# Side-chain preferences of a minibinder against a winged helix-turn-helix domain

The target was a winged helix-turn-helix domain-containing protein from an uncultured Acetatifactor species.

Target sequence: MSCWCVLKRNECSQNVYRMDNVAIHEKEHMVLLDGNPVELKPMEYSLLLMLVRHPNMVFSREQLLQEVWGDRYFGETRTVDNHIAILRKKLNWSEKIVTVHRVGYKLEVR

The site combined helical surface with loops bearing aromatic and charged residues. A 66-residue minibinder approached it through its second and third helices.

Starting binder: SNMSKEEKIKRIKEIAAEAKEKAKKNGDKAAFYDALRQIFDIIADDDKDEELLELASDFDDEMAAA

Predicted starting complex, target first:
Amino acid sequence: MSCWCVLKRNECSQNVYRMDNVAIHEKEHMVLLDGNPVELKPMEYSLLLMLVRHPNMVFSREQLLQEVWGDRYFGETRTVDNHIAILRKKLNWSEKIVTVHRVGYKLEVR
Amino acid sequence: SNMSKEEKIKRIKEIAAEAKEKAKKNGDKAAFYDALRQIFDIIADDDKDEELLELASDFDDEMAAA
């Protein structure tokens, strides 16, 4: 269990990320879609947090592996594509998480 | 490809089980990463099949927790 889920020490009661129809209650590890709980597996949740913390920033698959999976992950980058697809479906975010062709992914916020 | 979806599911589960057993004996994360590569190779042209992708995600999340 990494320390990534504690970005703002001593502020966990106020750590709610809101992005369109999704609310993330970081302290409770809880994600709401239109007010209803959504079950995310640990890596799905970690990937979501990475994207919402850096809206409009493009991450390569390799960057996401390093930042989200950590360590010396030996390189099945297709797991990134898989987890992106899962997030798009579970959050109804097919147009919010944008594939930047041959570069990577971003969460688009206007 | 030649494998049916049911055959892919069976093979993916076998690869995952073998990797877990091998990692248990050797204490080695390399078996997990190699298994994940094999699983995605088996999925191959069904890379939008939600059931197959969930199996890969389940294994990846178990690997990360180990």

All structures and binding outcomes below were predictions, with no experimental measurements behind them.

Initially, binder helix 2 lay against target Tyr73, Phe74, Glu76, Arg78, Thr79 and Asn82, while helix 3 reached Lys41, Met43, Trp69, Asn82, His83 and Lys89. Each variant was compared with the parent sequence, meaning the best design up to that point. Mutated positions always belong to the binder.

## 1. Asp60Asn

Asp60Asn was computed to be roughly neutral. The amide kept the hydrogen bond to target Trp69 and added one to Tyr73, while binder Asp61 lost its hydrogen bonds to target Met43 and His83. Gains and losses may have balanced, and the parent sequence was retained.

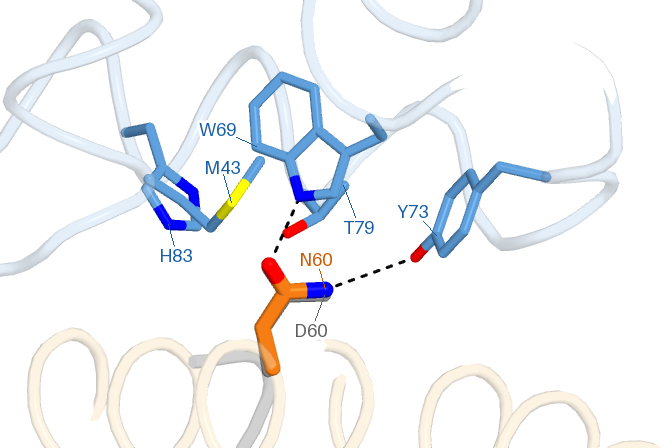
Asp60Asn near target Trp69, Tyr73 and His83, with the old side chain gray, the new one orange and target residues blue. These views use one predicted model apiece and draw its polar contacts as dashes; the text follows the consensus of the predictions, so the two can differ.

## 2. Phe40Tyr

Phe40Tyr, in helix 2, was computed to be favorable. Like phenylalanine, tyrosine rested against target Glu76, Arg78, Thr79 and Asn82, but it also hydrogen-bonded to Asn82. A ring with a hydroxyl plausibly suited this polar surface. The variant became the parent sequence.

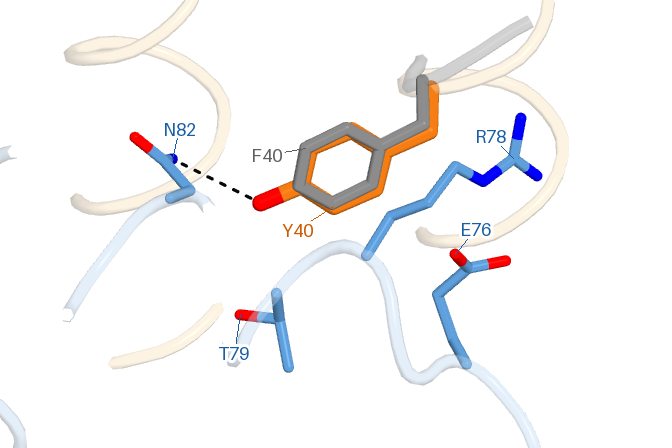
Phe40Tyr beside target Glu76, Arg78, Thr79 and Asn82.

## 3. Asp60Phe and Ala64Tyr

Together, Asp60Phe and Ala64Tyr were computed to be unfavorable. Both rings contacted target Trp69 and Tyr73, and Tyr64 bonded to the Trp69 backbone. However, position 60 gave up hydrogen bonds to Trp69 and Thr79, and position 64 left Met43. The added bulk apparently did not compensate, though neither mutation could be blamed individually.

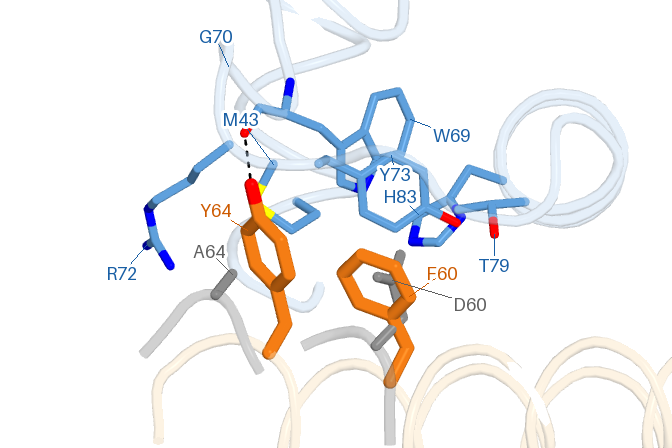
Asp60Phe and Ala64Tyr near target Met43, Trp69, Tyr73 and Thr79.

## 4. Met63Pro

The computed effect of Met63Pro was unfavorable. Neither residue made lasting contact with the target, but neighboring Ala64 lost its contact with target Met43. Proline lacks a backbone amide hydrogen and may have distorted the end of helix 3.

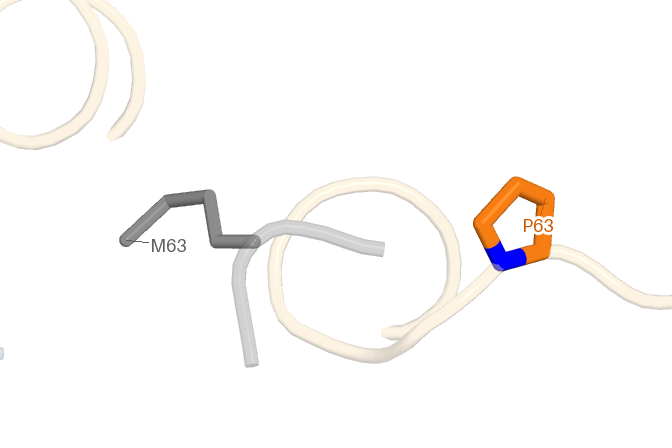
Met63Pro, with the old binder overlaid on the new pose and no target residue close enough to draw.

## 5. Lys29Met

Lys29Met was computed to be unfavorable, although neither side chain consistently reached the target. Elsewhere, binder Tyr33 gained a hydrogen bond to the target Phe74 backbone, and Asp60 let go of target Trp69. These indirect shifts offered no clear explanation.

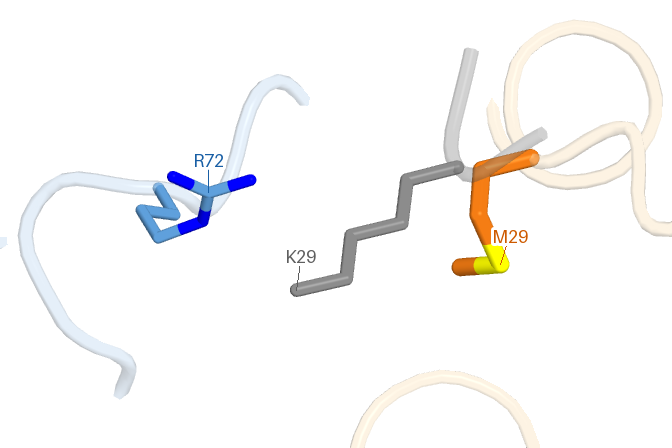
Lys29Met near target Arg72.

## 6. Leu36Asp

For Leu36Asp, the computed outcome was unfavorable. Leucine had leaned on target Glu76; aspartate kept that contact and added a hydrogen bond to its backbone. Placing a carboxylate beside an acidic residue probably cost more than the bond returned.

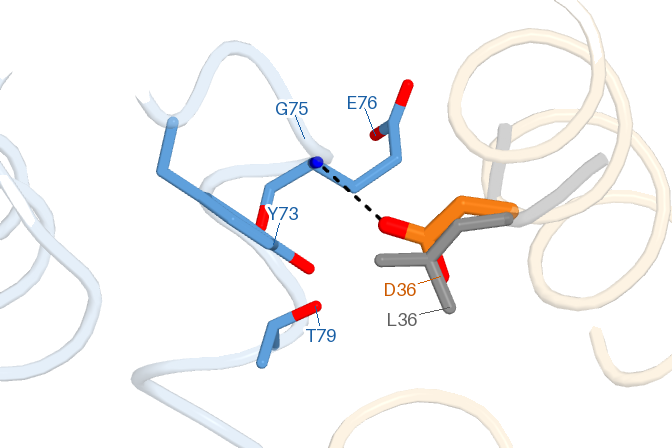
Leu36Asp near target Tyr73, Gly75, Glu76 and Thr79.

## 7. Lys29Arg and Tyr40Trp

The pairing of Lys29Arg with Tyr40Trp was computed to be strongly unfavorable. Arg29 reached target Arg72, bringing like charges together. Trp40 touched the same residues as tyrosine but lacked the hydrogen bond to Asn82. Repulsion, the larger ring or both could have been responsible.

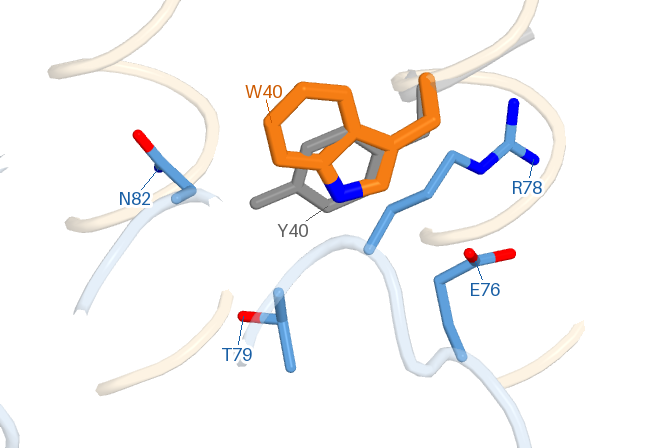
Tyr40Trp beside target Glu76, Arg78, Thr79 and Asn82.

## 8. Asp41Tyr

Asp41Tyr was computed to be highly unfavorable. Aspartate had formed a salt bridge from helix 2 to target Arg78, which a neutral ring could not reproduce. The variant could not be placed reliably on the target, suggesting that this charge pair helped anchor the binder.

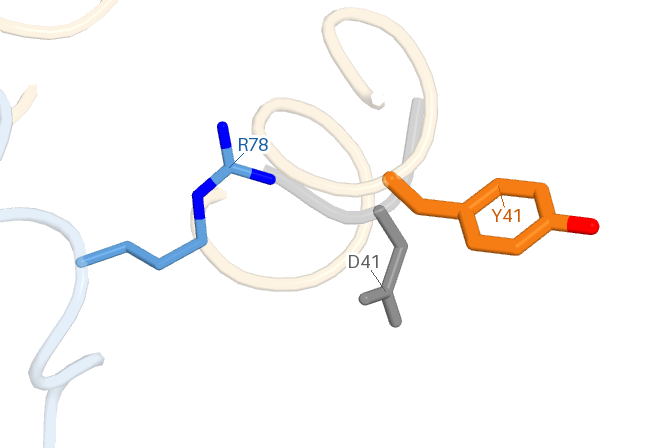
Asp41Tyr and target Arg78.

## 9. Glu50Leu

A favorable effect was computed for Glu50Leu, in helix 3. Glutamate had formed a salt bridge with target Lys89, whereas leucine nestled against both Lys89 and Ile86. Binder Leu53 also gained contact with target Ala85, and Lys48 a backbone hydrogen bond to Lys89, although the Tyr40 bond to Asn82 and the Asp60 bond to Trp69 disappeared. Covering nonpolar surface seemed to be worth more here than pairing charges. This variant became the parent sequence.

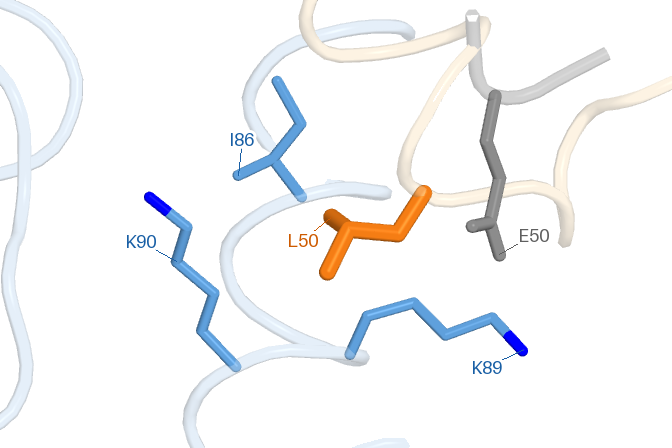
Glu50Leu beside target Ile86, Lys89 and Lys90.

## 10. Asp49Gln

Asp49Gln, in the loop before helix 3, was computed to be markedly unfavorable. Aspartate had only grazed target Lys89, yet the variant yielded no dependable binding geometry. So faint a contact did not explain the result; aspartate may instead have stabilized the loop or the start of the helix.

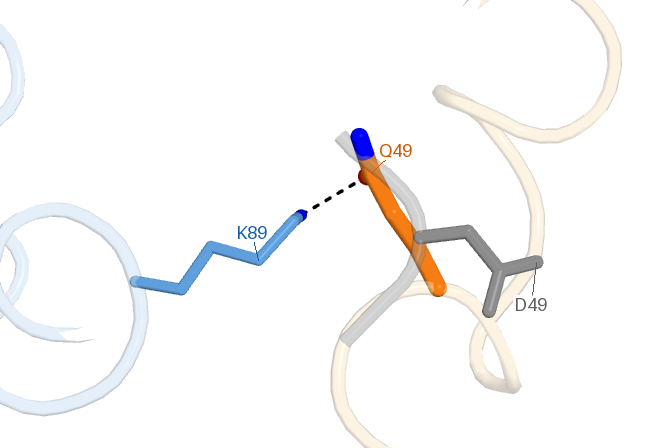
Asp49Gln and target Lys89.

## 11. Tyr40Leu and Asp47Pro

Combining Tyr40Leu with Asp47Pro was computed to be unfavorable. Leu40 kept contact with target Glu76, Arg78 and Asn82 but lost Thr79, while Pro47, like aspartate, merely brushed Ala85. Binder Ser57 gained hydrogen bonds to target Glu44 and His83. Reduced coverage at position 40 was a possible cause, but this variant did not isolate it.

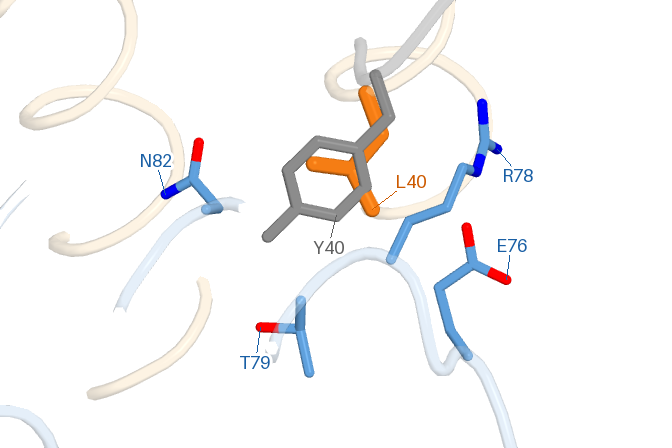
Tyr40Leu beside target Glu76, Arg78, Thr79 and Asn82.

## 12. Asp58Trp

Asp58Trp was computed to be unfavorable. The salt bridge from helix 3 to target Lys41 gave way to a glancing contact with the indole ring. Tryptophan thus appeared to remove a useful charge pair without finding a surface to cover.

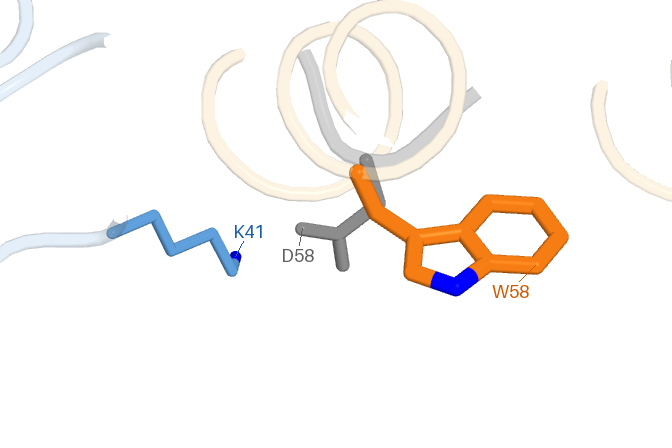
Asp58Trp and target Lys41.

## 13. Arg37Lys

Arg37Lys was computed to make little difference. Arginine had skimmed target Arg78, and lysine skimmed both Arg78 and Glu76. An unchanged charge at the interface margin was consistent with this result, and the parent sequence stayed in place.

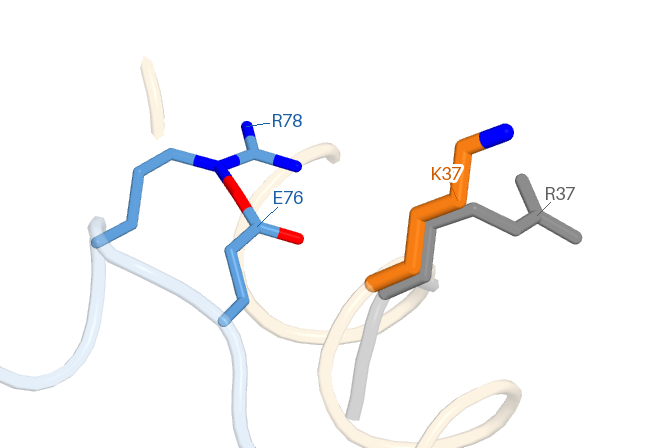
Arg37Lys near target Glu76 and Arg78.

## 14. Lys48Asp and Ser57Val

Jointly, Lys48Asp and Ser57Val were computed to be favorable. Valine settled against target Asn82, His83 and Ile86, which serine had scarcely reached, probably extending the nonpolar contact around Ile86. Asp48 preserved the backbone hydrogen bond to target Lys89 and may have suited that residue's positive charge better. The contributions were not separated, and both mutations entered the parent sequence.

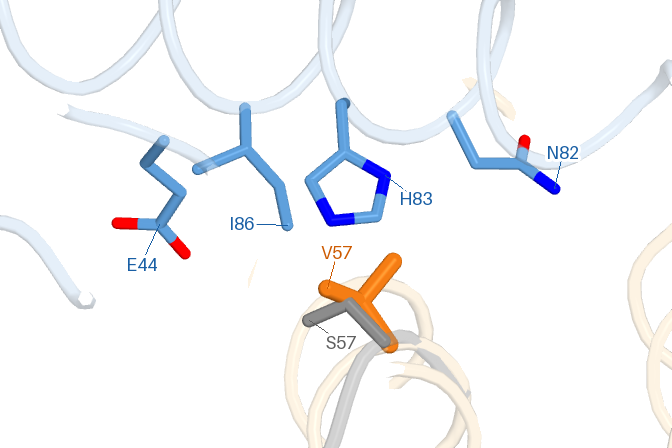
Ser57Val beside target Glu44, Asn82, His83 and Ile86.

## 15. Tyr40Asn and Val57Ser

Tyr40Asn with Val57Ser was computed to be severely unfavorable. Asn40 hydrogen-bonded to target Arg78 and Asn82 but no longer covered Glu76 or Thr79. Ser57 kept His83 while losing Asn82 and Ile86. The new hydrogen bonds apparently could not replace the packing lost across both positions.

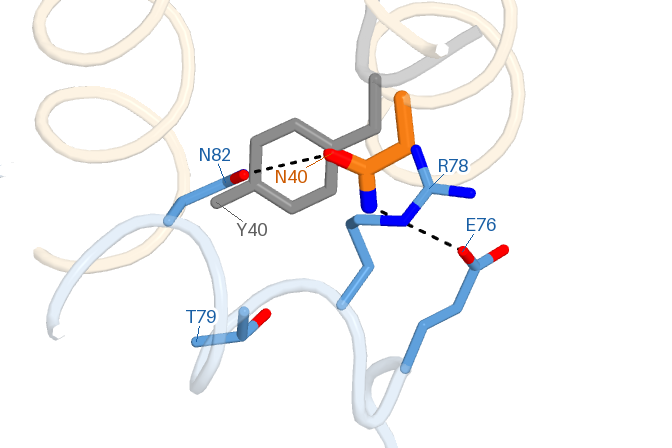
Tyr40Asn beside target Glu76, Arg78, Thr79 and Asn82.

## 16. Tyr40Leu

On its own, Tyr40Leu was computed to be strongly unfavorable. Leucine retained target Glu76 and Arg78 but lost Thr79 and Asn82. Because the parent tyrosine no longer hydrogen-bonded to Asn82, the loss pointed to the reach and shape of its ring.

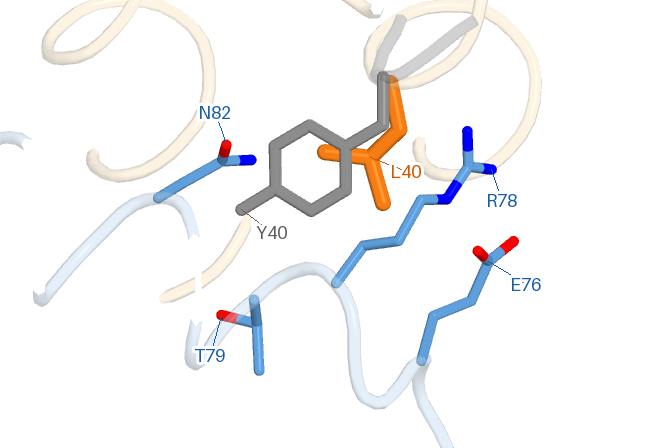
Tyr40Leu beside target Glu76, Arg78, Thr79 and Asn82.

## Final design and target preferences

The best design was variant 14, which carried Phe40Tyr, Lys48Asp, Glu50Leu and Ser57Val. It was computed to be far more favorable than the starting binder, with a confidently predicted interface.

Final binder: SNMSKEEKIKRIKEIAAEAKEKAKKNGDKAAFYDALRQIYDIIADDDDDLELLELAVDFDDEMAAA

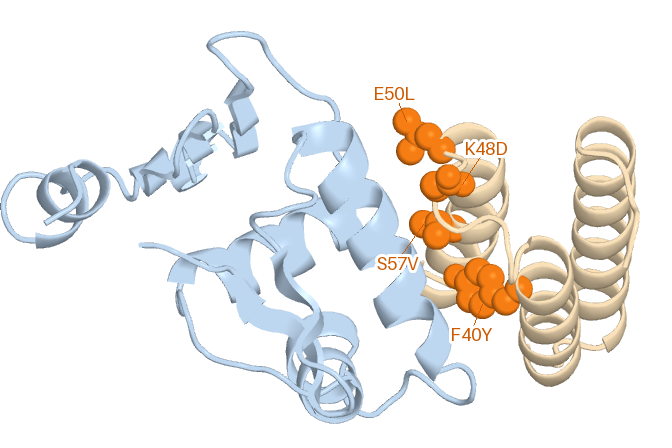
The final complex, with the target pale blue, the binder pale orange and side chains that differ from the start as orange spheres.

The predictions favored tyrosine at binder position 40, spanning target Glu76, Arg78, Thr79 and Asn82, and aliphatic side chains at positions 50, 53 and 57 around target Ile86. Binder Tyr33 lay against target Tyr73 and Phe74, and Leu36 supplied an uncharged contact with Glu76. Acidic residues were preferred at positions 41 and 58, opposite target Arg78 and Lys41, and Asp49 was worth keeping despite its slight contact. Position 60 accepted either aspartate or asparagine.

The same predictions argued against shrinking residue 40, replacing Asp41 or Asp58 with aromatic rings, placing an acid at position 36 and introducing proline into helix 3. Extra hydrogen bonds did not reliably make up for lost packing or mismatched charge.